The binder covers a surface made of an exposed strand edge, a neighboring patch of nonpolar side chains and, at one end, a short helix. This surface belongs to a lipoyl-binding domain-containing protein from Bacillaceae.

Target sequence: MTKLELITQEWMSQEIVTSPLYGTIEEVLIGTNQRVDEWEPLFIIKNLNGTFQQITVGISGILSKLNVSKNDQITPGFVMAHIIPDK

Starting minibinder, 71 residues: SREIRQEQRLEDLDEPIPEEEAENMLEFMAEAMRKAYEEMYGEPFEVEAEVEDLGGGLVWLFSFRFRPVNQ

All structures and binding outcomes described here are computed predictions, and none is an experimental measurement.

At the start, the binder's first strand and the following loop pair with the target backbone: binder Glu7, Arg9, Glu11 and Leu13 hydrogen-bond to target Gly58, Thr56, Gln54 and Phe52, respectively. The binder's helix lies alongside, reaching from target Pro20 past Ile16 to Trp11. Every mutation is in the binder, and each round is built on and compared with the best design so far.

## Round 1

What happens with Gln6 to Asn, Met25 to Tyr and Met40 to Gln?

Result: The design is far less likely to bind, by the model, and is dropped. Strand residue Gln6 had touched target Glu15 and bonded to the Ile16 backbone. In the helix, Met25 had rested on target Pro20 and Leu21, while Met40 made little contact. The mutant cannot be placed reliably, so contacts cannot single out a cause.

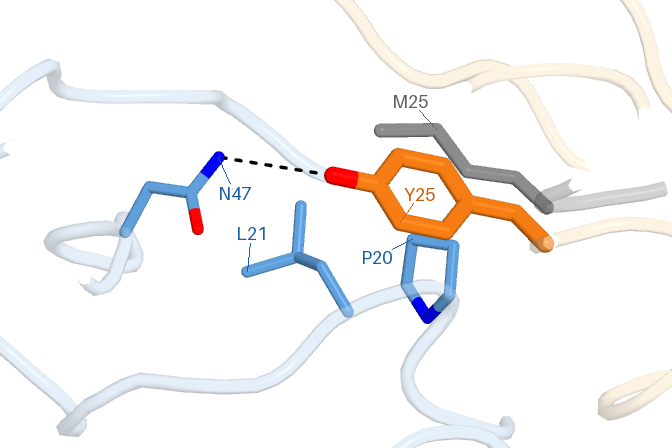
Met25 to Tyr, with the old side chain gray, the new one orange, and target Pro20, Leu21 and Asn47 blue. The close-ups each come from a single predicted structure, whose polar contacts are dashed; a bond that most other predictions lack is treated as absent in the text.

## Round 2

How about Gln6 to Val, Leu13 to Val and Tyr37 to Leu?

Result: The calculation strongly disfavors this set, and the starting design stays. Again, no dependable bound arrangement emerges. The nonpolar replacements cannot make the side-chain hydrogen bonds that Gln6 and helix residue Tyr37 offered the target backbone around Ile16, and Val13 has less reach toward target Phe52. Any of these could matter.

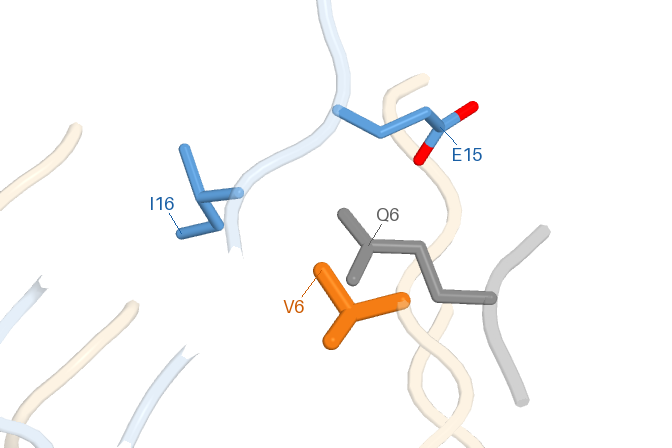
Gln6 to Val, beside target Glu15 and Ile16.

## Round 3

What does Tyr41 to Leu do, at the end of the helix?

Result: The score is essentially level, and Tyr41 stays. Leucine keeps the contact with target Trp11 but gives up both packing and a hydrogen bond at Met12, which suggests that those interactions add little here.

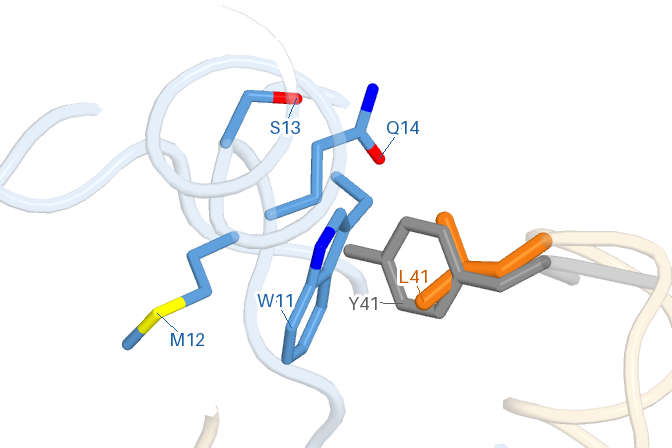
Tyr41 to Leu, near target Trp11 and Met12.

## Round 4

What follows from Arg2 to Tyr, Gln8 to Met and Glu21 to Thr?

Result: Predicted binding is about the same, so none is kept. Loop position 2 and helix position 21 had only grazed the target. On the strand, Met8 still lies against target Ile55 and Val57 but cannot reproduce glutamine's bond to the Thr18 backbone. Elsewhere, the binder gains contacts with target Glu15 and loses others at Met12 and Gln14, so gains may offset losses.

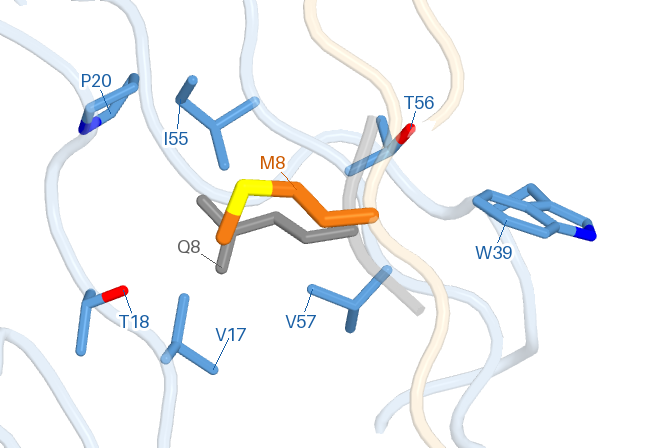
Gln8 to Met, among target Thr18, Ile55 and Val57.

## Round 5

How does the design fare with Arg9 to Gln and Met33 to Lys?

Result: The pair is computed to be favorable and gives the best design so far. Gln9 preserves the contact with target Trp39 and the backbone pairing with Thr56. In the helix, Met33 had lain against target Ile16 and Thr18. Lys33 still touches Thr18 and now hydrogen-bonds to the Ile16 backbone, while binder Gln6 loses its bond there. Lysine's carbon chain and amino tip plausibly suit this partly polar spot, though neither mutation is tested alone.

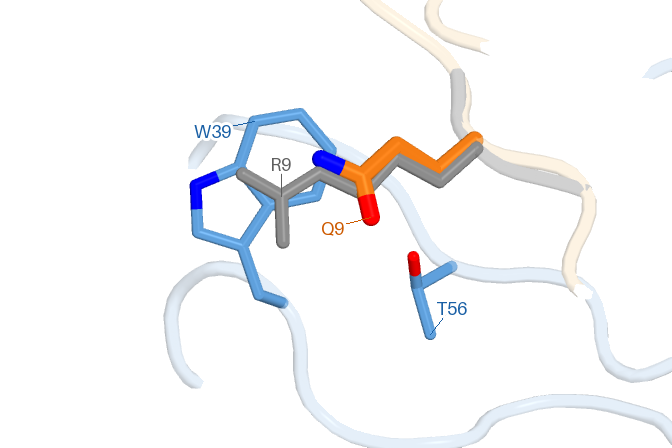
Arg9 to Gln, beside target Trp39 and Thr56.

## Round 6

What about Ala32 to Gly, in the middle of the helix?

Result: The mutant is superior by the score and is carried forward. Alanine's methyl group had pressed against target Gly77, which glycine only brushes. Nearby, binder Met29 gains a hydrogen bond from its backbone to target Thr18, while contacts with target Ser19 and Trp11 lapse. Glycine usually costs helix stability, but here the missing methyl may let the helix settle closer.

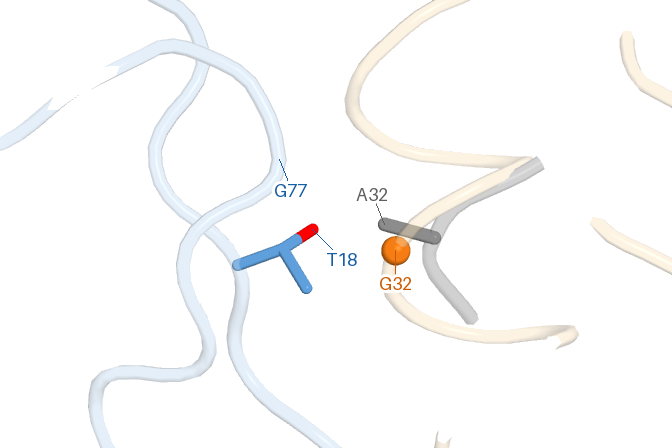
Ala32 to Gly, facing target Thr18 and Gly77.

## Round 7

What is the effect of Glu15 to Gln, in the binder loop after the first strand?

Result: The calculation finds little difference, and glutamate remains. Both side chains lie against target Thr51, so the charge seems unimportant to this contact.

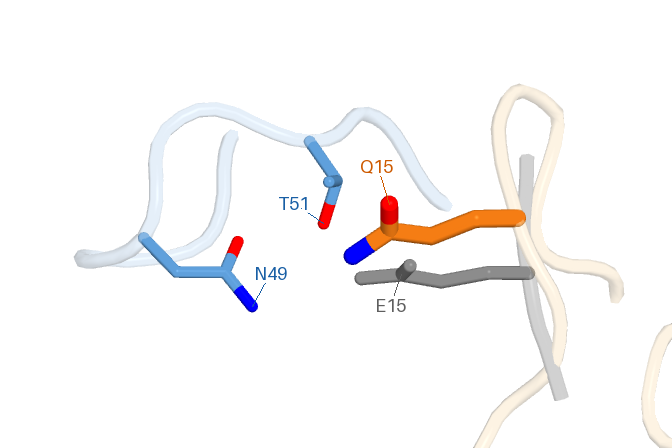
Binder Glu15 to Gln, near target Asn49 and Thr51.

## Round 8

Where do Gln8 to Arg and Leu10 to Thr, both on the strand, lead?

Result: They are computed to be highly unfavorable and are discarded. Arg8 loses the bond to target Thr18 and the packing on Ile55, and Thr10 loses leucine's hold on Pro20 and Gln53. Backbone pairing with target Thr56 and Gln54 also disappears. A long charged residue and a small polar one probably fit this largely nonpolar patch too poorly to keep the strand seated.

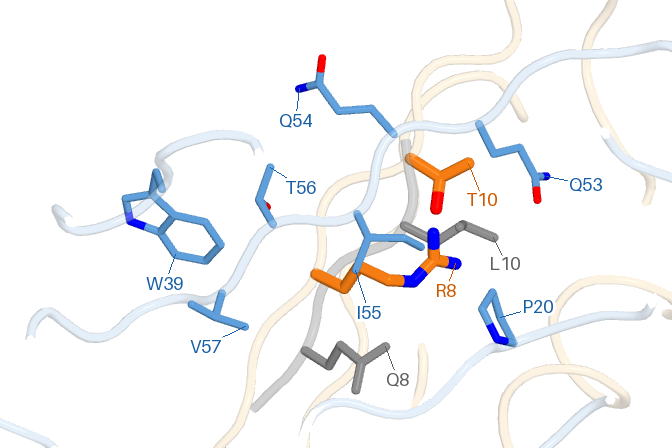
Gln8 to Arg and Leu10 to Thr, with target Pro20, Trp39, Gln53 and Ile55.

## Round 9

What comes of Glu3 to Ala and Arg5 to Phe, near the binder's amino terminus?

Result: By the model, the design is about as likely to bind as before, and neither mutation is adopted. Position 3 makes no lasting contact, and position 5 only skims target Glu15 with either side chain. New contacts elsewhere with target Trp11 bring no evident benefit.

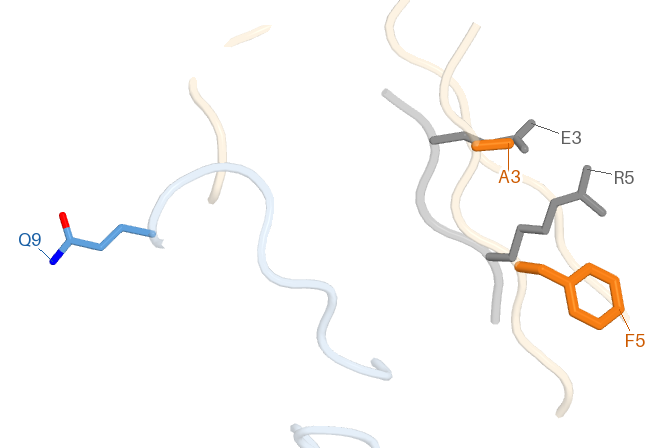
Glu3 to Ala and Arg5 to Phe, with target Gln9.

## Round 10

How do Glu7 to Gln, Asp12 to Thr and Phe28 to His perform together?

Result: The calculation favors them, and this becomes the best design so far. Gln7 keeps the backbone bond to target Gly58 but leaves Trp39. Thr12, at the strand's end, gives up aspartate's bond to target Gln53, while His28 in the helix meets target Pro76 as phenylalanine did. Binder Tyr41 regains target Trp11. These contacts do not clearly explain the gain, and no one mutation can take the credit.

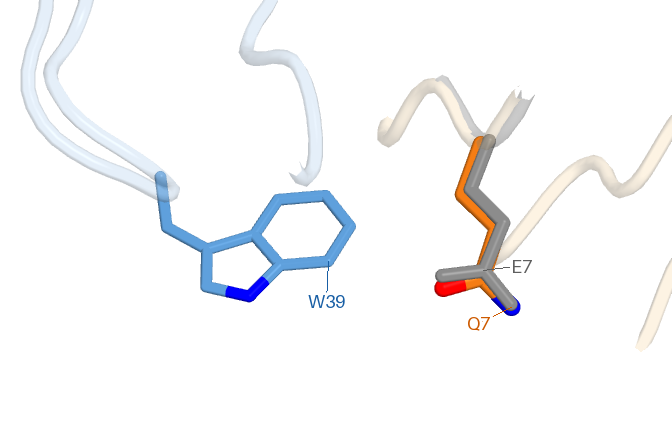
Glu7 to Gln, beside target Trp39.

## Round 11

What does His28 to Gln do on its own?

Result: It is inferior by the score, so His28 stays. Glutamine still touches target Pro76, but the binder's strand slips: target Gly58 pairs with binder position 8 instead of 7, and Gln8 loses its bond to target Thr18. A flat ring, as in histidine or phenylalanine, may sit better on proline, though the link to the strand is unclear.

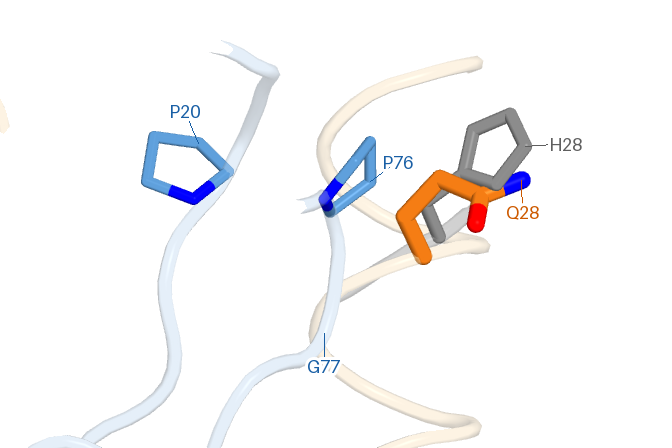
His28 to Gln, near target Pro20, Pro76 and Gly77.

## Round 12

What happens on the strand with Gln9 to Arg and Glu11 to Val?

Result: The model rates binding far less likely, and both are rejected. The binder shifts, and these positions lose their backbone bonds to target Thr56 and Gln54. Arg9 moves from target Trp39 to Val17, Thr18 and Ile55, while Val11 meets Gln53. Since Arg9 paired normally in the starting design, suspicion falls on valine or on the combination.

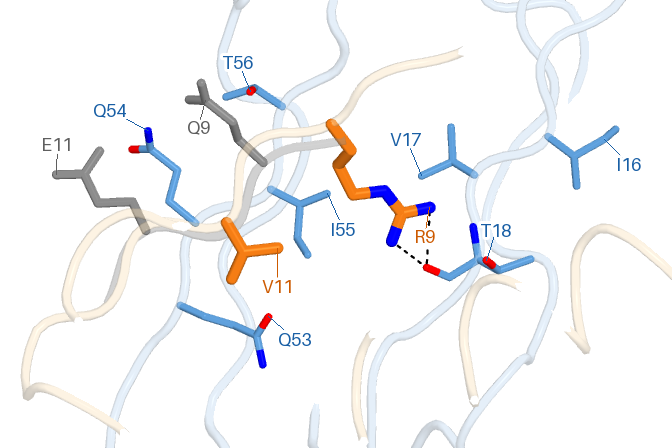
Gln9 to Arg and Glu11 to Val, with target Val17, Thr18 and Gln53 through Thr56.

## Round 13

How does Tyr37 to Gln turn out, in the helix?

Result: The mutation is disfavored by the calculation and is not kept. Tyrosine had covered target Ile16 and hydrogen-bonded to the Gln14 backbone, whereas glutamine scarcely reaches Ile16. Binder Gln6 picks up a bond to target Gln14, but this apparently cannot replace a side chain that supplies both ring and hydroxyl.

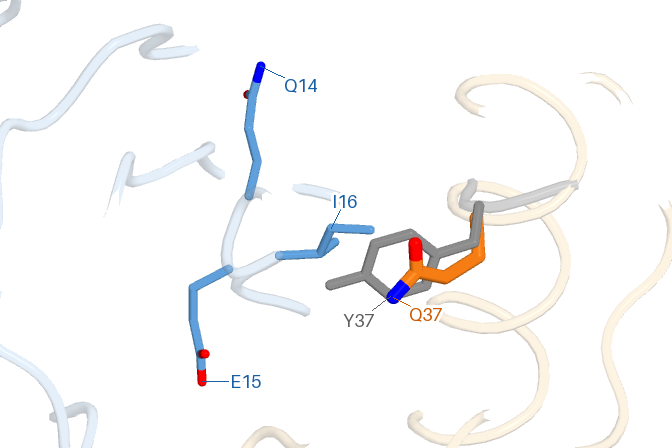
Tyr37 to Gln, beside target Gln14, Glu15 and Ile16.

## Round 14

What about Gln7 to Phe together with Glu21 to Gln?

Result: This design is much inferior by the score and is set aside. Phe7 lies against target Glu15, Val57 and Ile59, and the Gly58 backbone bond passes to binder Gln8, which leaves target Thr18 and Ile55. Position 21 loses only a glancing contact with target Asn47. The likelier cause is therefore the new ring drawing the strand out of alignment, despite a new salt bridge from binder Arg5 to target Glu15.

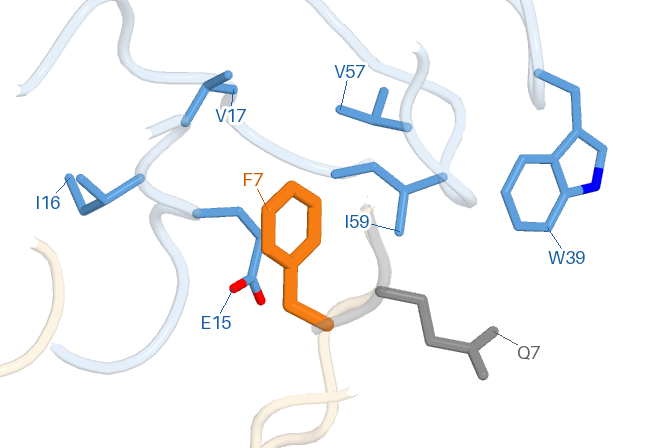
Gln7 to Phe, among target Glu15, Val57 and Ile59.

## Round 15

What is the effect of Met25 to Glu, in the helix?

Result: It is computed to be very unfavorable, and methionine stays. Met25 had covered target Pro20 and Leu21, but glutamate retains only Pro20. Placing a carboxylate against this nonpolar patch probably costs hydration as well as packing.

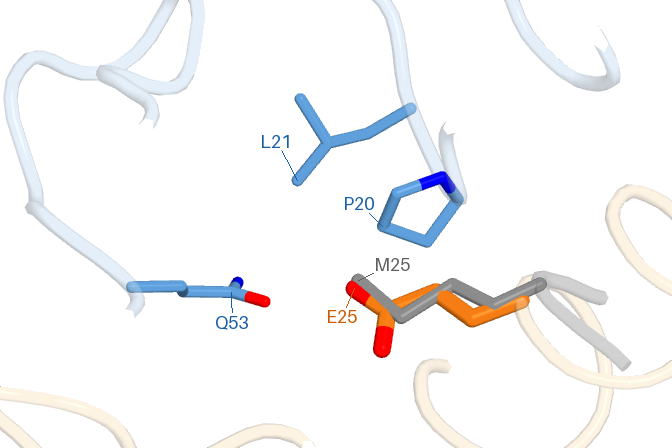
Met25 to Glu, near target Pro20, Leu21 and Gln53.

## Round 16

What follows from Gln7 to His, Glu11 to Val and Tyr41 to Leu?

Result: The calculation heavily disfavors the trio, and it is dropped. The binder shifts: His7 trades the target Gly58 bond for contact with Glu15, and Val11 trades the Gln54 bond for Pro20, Gln53 and Ile55. Leu41 largely leaves target Trp11 and Met12, although that mutation alone was neutral earlier. Both designs containing Val11 shift, hinting that valine pulls the strand toward the nonpolar patch, but it is never tested alone.

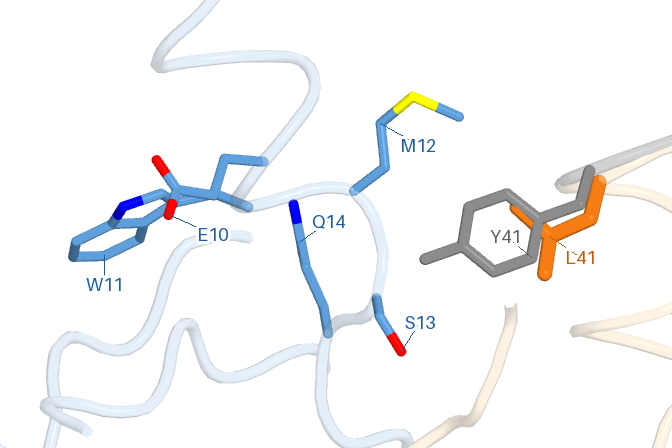
Tyr41 to Leu, with target Glu10 through Gln14.

## What this target wants

The best design overall comes from round 10 and is far more likely to bind than the start, by the model. It carries Glu7 to Gln, Arg9 to Gln, Asp12 to Thr, Phe28 to His, Ala32 to Gly and Met33 to Lys, and its interface is predicted with confidence.

Final sequence: SREIRQQQQLETLDEPIPEEEAENMLEHMAEGKRKAYEEMYGEPFEVEAEVEDLGGGLVWLFSFRFRPVNQ

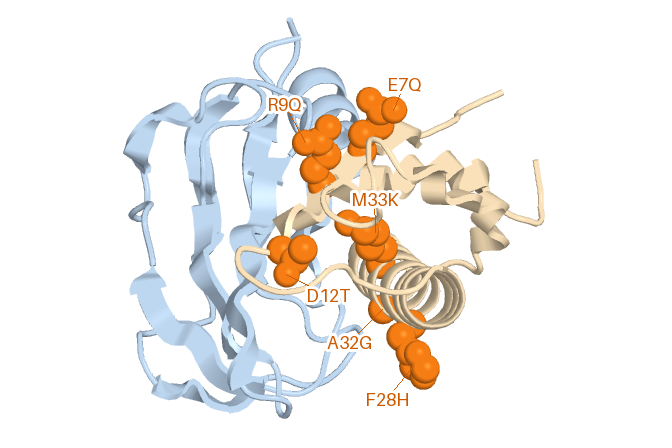
The final complex, with the target pale blue, the binder pale orange and the side chains that differ from the start as orange spheres.

The predictions favor a binder whose positions 7, 9, 11 and 13 pair with the backbone of target Gly58, Thr56, Gln54 and Phe52. Polar side chains at 7, 9 and 11 suit this alignment, whereas designs with Phe7 or Val11 slip despite their new contacts. Between them, the model prefers uncharged glutamine or methionine at 8 against target Ile55, and leucine at 10 against Pro20, over the combination of arginine and threonine.

Along the helix, the predictions favor nonpolar Met25 over target Pro20 and Leu21, a ring at 28 against Pro76, and glycine at 32 opposite Gly77. Binder Lys33 and Tyr37 both combine packing with hydrogen bonds to the target backbone, though only Tyr37 is tested by itself. Binder positions 3, 5, 15 and 41 appear more tolerant. The clearest things to avoid, by the model, are a negative charge at 25 and mutations that unseat the strand.